Scientist: What surface does this nanobody cover on its target, an HPt domain-containing protein from Colwelliaceae?

The target sequence is: MNYTEQLDVNLLDGYLDSLGQDIVQQMLDLYIEQSKTYIEDIIDSIAQESQVLWQERCHKMKGATGSVGLLTAHAKLVAIEKLPGQWPEKSAFISELNEINKNAVTAFKVWLDSK

The starting nanobody is: EVQLVESGGGLVQPGRSLTLSCAASGFTFEPLLEGWYRQAPGKQRELVAAIVDMLPLYADSVKGRFTISRDNAKNSIYLQMNSLRPEDTALYYCARLFRLPSGGVKIYWGQGTQVTVSS

In silico complex, binder last:
């Protein structure tokens, strides 16, 4: 229902038309698996208190979310990628990012099932 | 102006390998996706393999046998085709997908390279 705010549906419809449902499902499945690694790596950058790693790893996830049309997740990463220091505050962003990512995956599944 | 040029096709026996190459030139925008499609006689064109932001995607019929890769320096993609079967016989096309300002996608196609797998 409300996935039009979370998903770039014009892009995803374009993918569906060009690649087919099986490939778009595979795209989602790979993103789900890879997104766990992205988040783990971002968490590790907090553990190391490294701004360079934080930015690099947020940037990597940001690219992936953009490529698969996850608007809310992409926007969150744009907002936090270059925020300096304040490691306790960054830990709170991880909880938010996890929830946003879970919701994005759910929205994608609902969109794909409706096709 | 913009151009996708495939090479590496040919006639091979079942079980053998081929590597397809696709060189891109003249493109000024970064693609959403680069990939390989194929069309067998009497069939519709189908996706074989693609790369989206470094993530490889494969049709079920080629998983475990084909590998797609990209060389950014040469602006090229490759398709390593192992354990070839007669059913892989097709005209293989390189493709790039771009985002349209209107929100959809546009596909650019190469001319194709023939792969024939026969005894």
């Amino acid at each position: 229902m409300n996935y039009t705010e979370q998903l770039d549906v014009n892009l995803l419809d374009g993918y569906l038309d060009s690649l087919g449902q099986d490939i778009v499902q595979q795209m989602l499945d790979l993103y789900i698996e890879q997104s766990k690694t992205y988040i783990e790596d971002i968490i590790d950058s907090i553990a190391q208190e490294s701004q360079v790693l934080w930015q690099e790893r947020c940037h990597k996830m940001k690219g992936a979310t953009g490529s698969v049309g996850l608007l809310t997740a992409h926007a969150k990463l744009v907002a936090i990628e270059k925020l300096p220091g304040q490691w306790p505050e960054k830990s709170a962003f991880i909880s938010e990012l996890n929830e946003i990512n879970k919701n994005a995956v759910t929205a994608f599944k609902v969109w794909l099932d409706s096709k | 102006e913009v151009q996708l040029v495939e090479s590496g096709g040919g006639l091979v026996q079942p079980g053998r390998s081929l590597t397809l190459s696709c060189a891109a030139s003249g493109f000024t925008f970064e693609p959403l996706l680069e990939g390989w499609y194929r069309q067998a006689p009497g069939k519709q064109r189908e996706l074989v393999a693609a790369i989206v932001d470094m993530l490889p995607l494969y049709a079920d019929s080629v998983k475990g046998r084909f590998t797609i890769s990209r060389d950014n320096a040469k602006n090229s993609i490759y398709l390593q085709m192992n354990s070839l079967r007669p059913e892989d016989t097709a005209l293989y096309y390189c493709a790039r997908l771009f985002r349209l300002p209107s929100g959809g996608v546009k596909i650019y196609w190469g001319q194709g390279t023939q792969v024939t797998v026969s005894s």

Colleague: It covers a mostly helical face, where hydrophobic side chains lie among small and polar ones. Every structure and outcome here is computed, not measured. Numbering runs sequentially along each chain, without an antibody scheme.

Scientist: What does leucine 57 to aspartate do in the binder's CDR2 loop?

Colleague: Computed binding goes down sharply. Leu57 lies against the target's Ile23, Gln26, Met27 and Leu30, and with aspartate no reliable binding arrangement emerges. Burying a charge on this largely hydrophobic patch is probably costly.

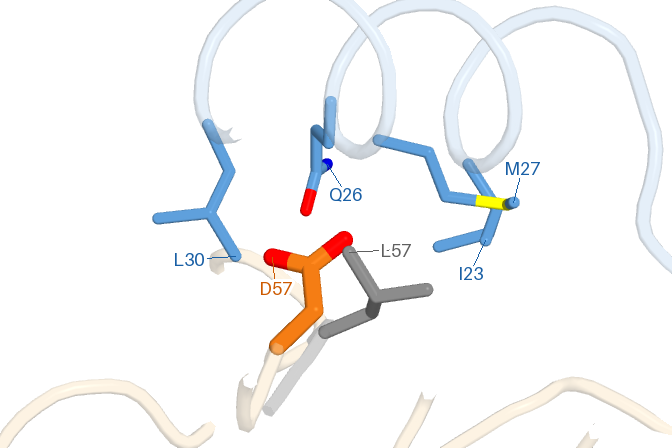
Leucine 57 to aspartate, with the old side chain gray, the new one orange, and target Ile23, Gln26, Met27 and Leu30 blue. Each close-up shows one of several predicted models, with close polar atoms joined by dashes; the text follows the consensus of the predictions, so the two can differ.

Scientist: And leucine 57 to histidine?

Colleague: Predicted affinity decreases greatly, and the nanobody's placement is again uncertain. Histidine can be neutral, so charge may not be the only problem: a flat, polar ring seems a poor replacement for leucine here.

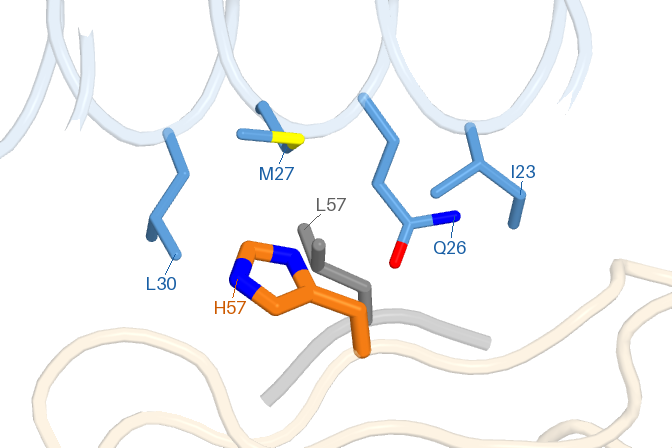
Leucine 57 to histidine, beside target Ile23, Gln26, Met27 and Leu30.

Scientist: What about leucine 33 to arginine in CDR1, with glycine 103 to glutamate in CDR3?

Colleague: The pair is predicted to destabilize the complex severely. Leu33 rests on target Leu19, while Gly103 only grazes target Asn10 and Leu11. The variant has no trustworthy pose. Both substitutions bring charge near a target leucine, so either could be responsible.

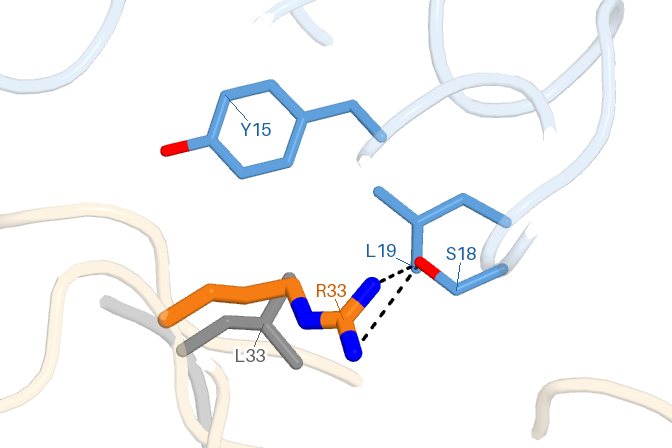
Leucine 33 to arginine, near target Tyr15, Ser18 and Leu19.

Scientist: How does valine 52 to tyrosine fare with leucine 57 to glutamine?

Colleague: Computed binding goes far down, and the complex cannot be modelled with confidence. Val52 lightly touches target Tyr15, Met27 and Ser67, where tyrosine may be too bulky. Glutamine also makes position 57 polar, which alone might explain the loss.

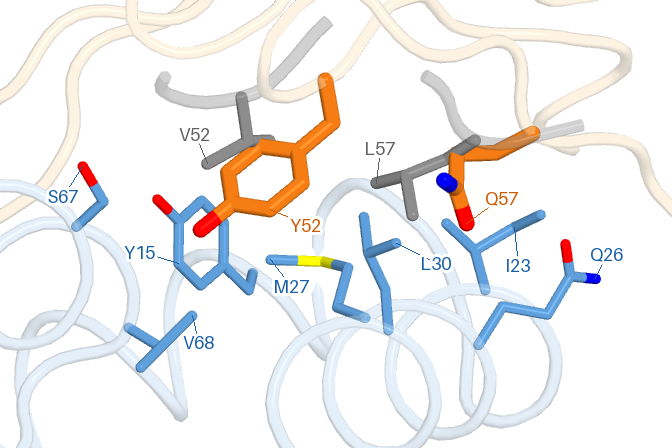
Valine 52 to tyrosine and leucine 57 to glutamine, among target Tyr15, Ile23, Met27 and Ser67.

Scientist: And leucine 57 to alanine with glycine 103 to histidine?

Colleague: Predicted affinity decreases. Ala57 retains target Gln26 but no longer reaches Ile23, Met27 or Leu30, while His103 settles against target Asn10. Lost hydrophobic packing is a plausible cause, though this trial doesn't separate the substitutions.

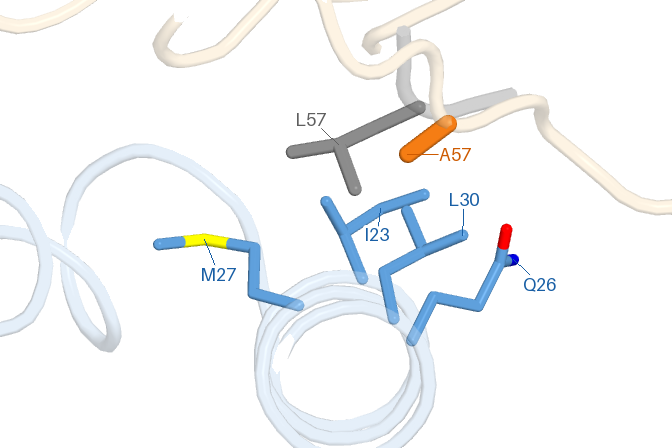
Leucine 57 to alanine, facing target Ile23, Gln26, Met27 and Leu30.

Scientist: What happens with arginine 99 to lysine in CDR3?

Colleague: Computed binding is essentially unchanged. Lysine preserves the salt bridge to target Asp8 but loses arginine's packing against Leu11, suggesting that the charge matters more. The starting design remains the running best.

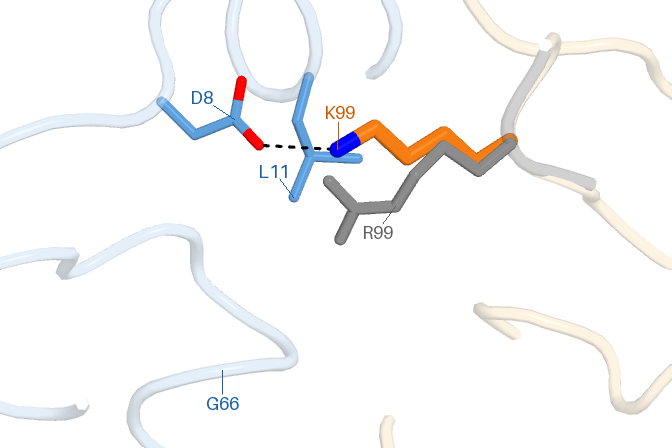
Arginine 99 to lysine, with target Asp8, Leu11 and Gly66.

Scientist: What about leucine 32 to valine in CDR1, with methionine 54 to glutamate in CDR2?

Colleague: Predicted affinity increases greatly, and both substitutions enter the running best. Val32 covers target Leu11 and Tyr15, as leucine does. Glu54 just brushes target Lys60, whereas methionine has no steady partner. Elsewhere, binder Leu33, Asp53 and Leu55 gain packing against target Tyr15, Ala64 and Tyr31 respectively, while binder Leu57 leaves Leu30. The smaller valine may let the loops settle differently, and glutamate may feel the lysine's opposite charge, but neither can be credited alone.

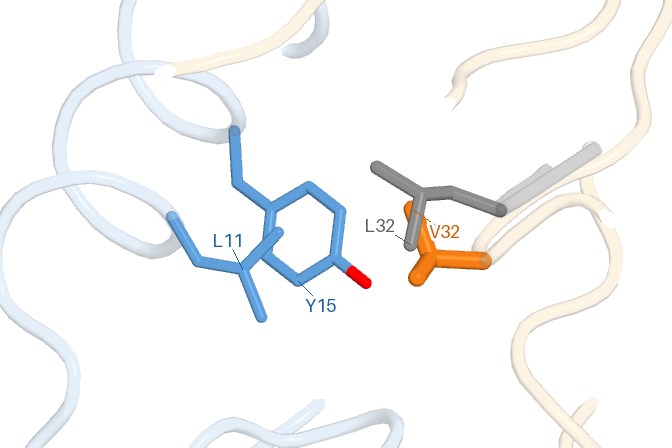
Leucine 32 to valine, beside target Leu11 and Tyr15.

Scientist: From there, what do leucine 55 to tyrosine in CDR2 and glycine 103 to leucine do?

Colleague: They send computed binding down steeply. Tyr55 keeps target Leu30 and Gln34 but loses Tyr31, and Leu103 lacks glycine's faint contact with target Asn10. Binder Val32, Leu33 and Val52 also lose some packing, so the disturbance appears to spread.

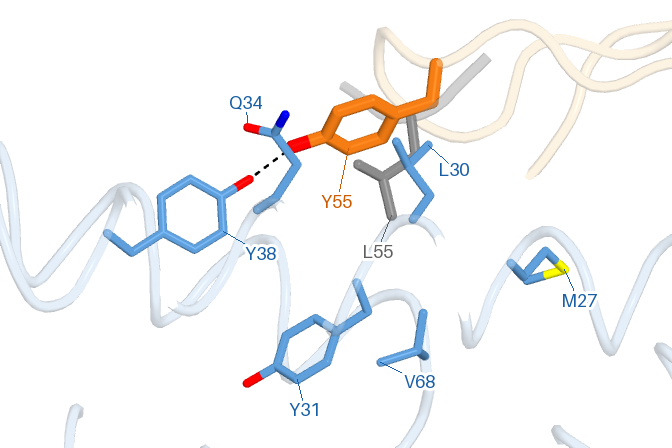
Leucine 55 to tyrosine, among target Leu30, Tyr31, Gln34 and Val68.

Scientist: And leucine 55 to tyrosine with aspartate 53 to leucine?

Colleague: This combination is predicted to destabilize the complex strongly. Leu53 adds target Leu30 and Tyr31 to aspartate's contact with Ala64, but Tyr55 holds only Leu30. Binder Val105 gains target Tyr15, while binder Val32, Leu33 and Leu47 lose contacts. Tyrosine is common to both trials, which makes it a suspect without isolating it.

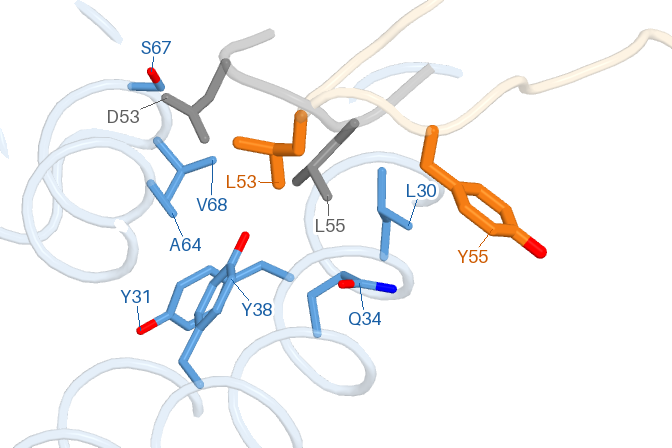
Aspartate 53 to leucine and leucine 55 to tyrosine, near target Leu30, Tyr31, Gln34 and Ala64.

Scientist: How about leucine 55 to isoleucine with arginine 99 to asparagine?

Colleague: There is a large decrease in predicted affinity. Ile55 keeps target Leu30 but loses Tyr31 and Gln34, perhaps because it branches closer to the backbone. Asn99 touches target Leu11 but gives up the Asp8 salt bridge and a hydrogen bond to the Gly66 backbone. Either loss could matter.

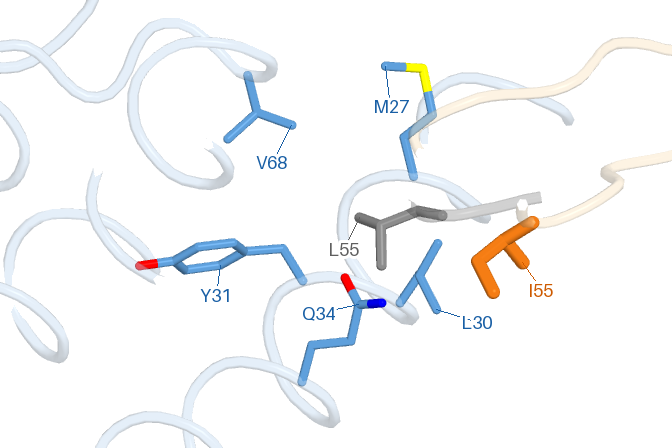
Leucine 55 to isoleucine, beside target Leu30, Tyr31 and Gln34.

Scientist: What does proline 31 to valine do in CDR1?

Colleague: Computed binding stays about level. Neither residue has a lasting contact with the target, and the contacts that shift elsewhere bring no clear net benefit. The running best keeps proline.

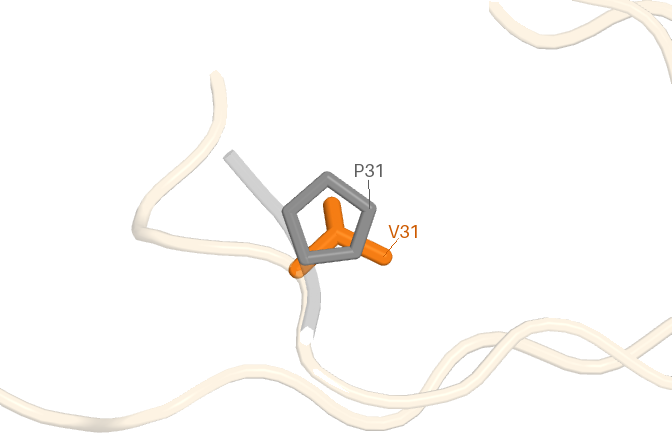
Proline 31 to valine, with no target residue close enough to draw.

Scientist: And aspartate 53 to valine?

Colleague: Predicted affinity decreases sharply. Valine lies against target Gly63 and Ser67 instead of Ala64, and binder Leu57 loses target Ile23. A branched, nonpolar side chain may seat CDR2 less well than aspartate does.

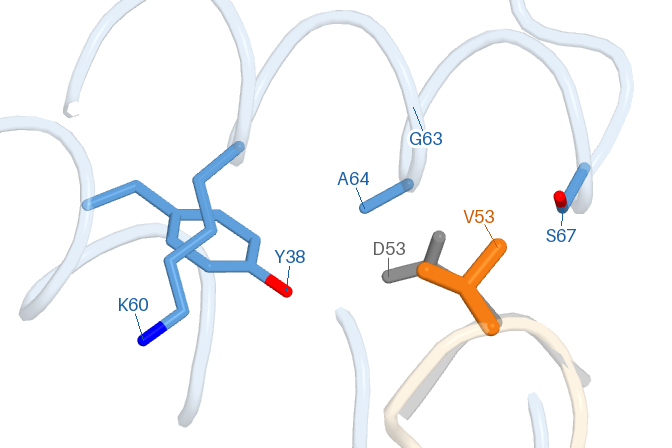
Aspartate 53 to valine, near target Lys60, Gly63, Ala64 and Ser67.

Scientist: What about leucine 33 to valine with tyrosine 58 to asparagine?

Colleague: Computed binding goes down a long way. The shorter Val33 keeps target Tyr15 but loses Leu19, and packing shifts at binder positions 32, 55 and 57. Asn58 preserves the CDR2 backbone's hydrogen bond to target Gln26. That points toward position 33, although removing the tyrosine ring may contribute.

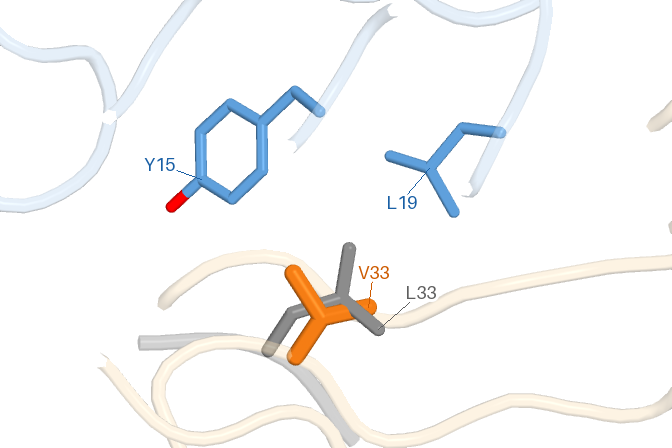
Leucine 33 to valine, beside target Tyr15 and Leu19.

Scientist: How does isoleucine 107 to leucine fare in CDR3?

Colleague: It is predicted to stabilize the complex and joins the running best. Both residues only skim target Ser18, so the local contact doesn't explain it. The effect may be indirect: target Tyr15 gains a hydrogen bond from binder Val32's backbone and packing from binder Val52, though binder Val105 loses target Gly14.

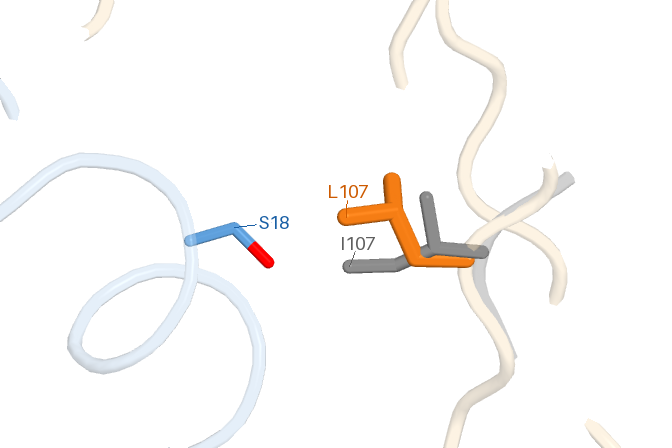
Isoleucine 107 to leucine, near target Ser18.

Scientist: And leucine 55 to phenylalanine with valine 105 to threonine?

Colleague: Computed binding goes up, and both are carried forward. Phe55 retains target Leu30, Tyr31 and Gln34 and also reaches Ala64 and Val68. In CDR3, Thr105 keeps target Leu11 and adds Gly14, while CDR2's Asp53 gains target Ser67. Phenylalanine plausibly fills a hollow between helices where tyrosine's hydroxyl is hard to accommodate, but the gain belongs to the pair.

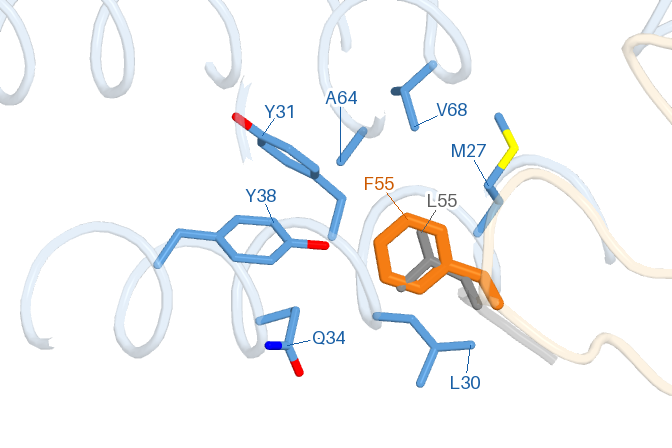
Leucine 55 to phenylalanine, among target Leu30, Tyr31, Gln34, Ala64 and Val68.

Scientist: What do valine 52 to glycine and aspartate 53 to tryptophan do?

Colleague: Predicted affinity decreases greatly. Glycine loses valine's packing against target Tyr15, Met27 and Ser67, and may loosen the loop. Trp53 adds target Gly63 to Ala64 and Ser67, but binder Phe55 loses Ala64, possibly through crowding. Binder Val32's hydrogen bond also disappears.

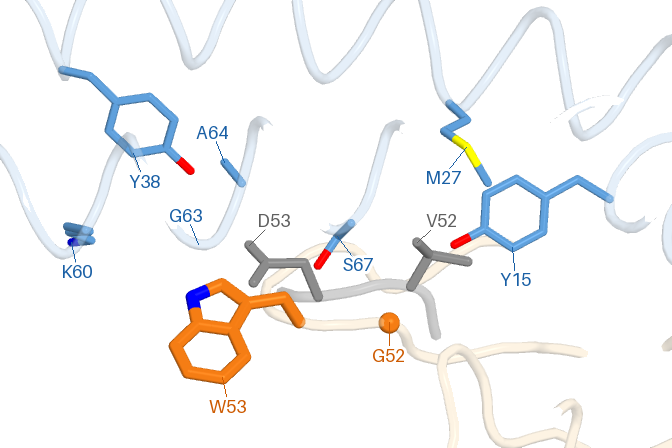
Valine 52 to glycine and aspartate 53 to tryptophan, near target Tyr15, Met27, Gly63, Ala64 and Ser67.

Scientist: What about phenylalanine 55 to isoleucine with leucine 57 to glutamate?

Colleague: Together they are predicted to destabilize the complex severely. Of their former target partners, position 55 keeps only Leu30 and position 57 only Ile23, and binder Val32, Val52 and Asp53 lose contacts too. An underfilled hollow and a charge on the hydrophobic patch could each contribute.

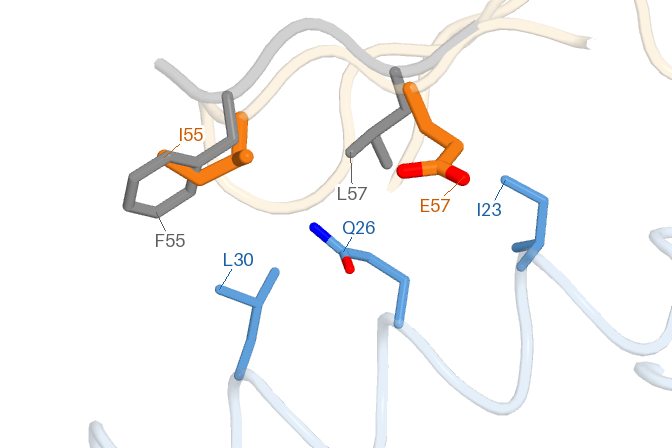
Phenylalanine 55 to isoleucine and leucine 57 to glutamate, with the old binder laid onto the new pose beside target Ile23, Gln26 and Leu30.

Scientist: Which design is best overall?

Colleague: The one carrying Val32, Glu54, Phe55, Thr105 and Leu107. Its predicted affinity is far above the start's, and its interface is modelled with confidence.

Its sequence is: EVQLVESGGGLVQPGRSLTLSCAASGFTFEPVLEGWYRQAPGKQRELVAAIVDEFPLYADSVKGRFTISRDNAKNSIYLQMNSLRPEDTALYYCARLFRLPSGGTKLYWGQGTQVTVSS

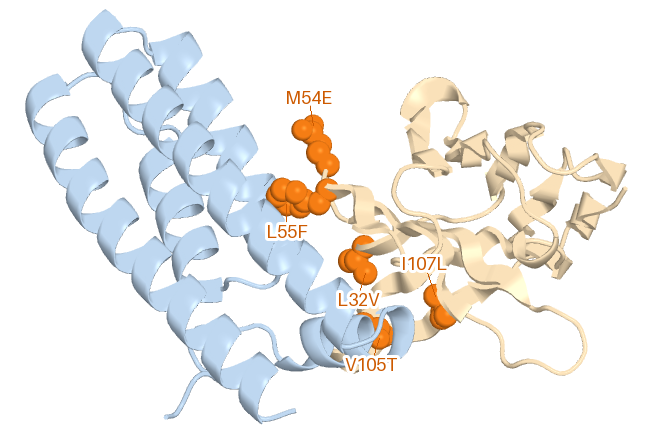
The whole complex, with the target pale blue, the binder pale orange, and side chains that differ from the start as orange spheres.

Scientist: So what does this target want from a binder?

Colleague: The predictions favor closely fitted hydrophobic side chains. In CDR2, that means leucine at 57 against target Ile23 and Met27, phenylalanine at 55 among Leu30, Tyr31, Ala64 and Val68, and valine at 52 against Tyr15 and Met27. Binder Val32, Leu33 and framework Leu47 cover the target's Leu11, Tyr15 and Leu19.

Around that core, they favor aspartate at binder position 53, leucine at 107, and a positive side chain at 99 facing target Asp8. Glu54 and Thr105, like Val32 and Phe55, are supported only as members of pairs.

The clearest things to avoid are charged or polar residues at 57 and valine at 53. Paired trials also argue against larger hydrophobic residues at 53, tyrosine or isoleucine at 55, and shortening the side chains at 33, 52 or 57.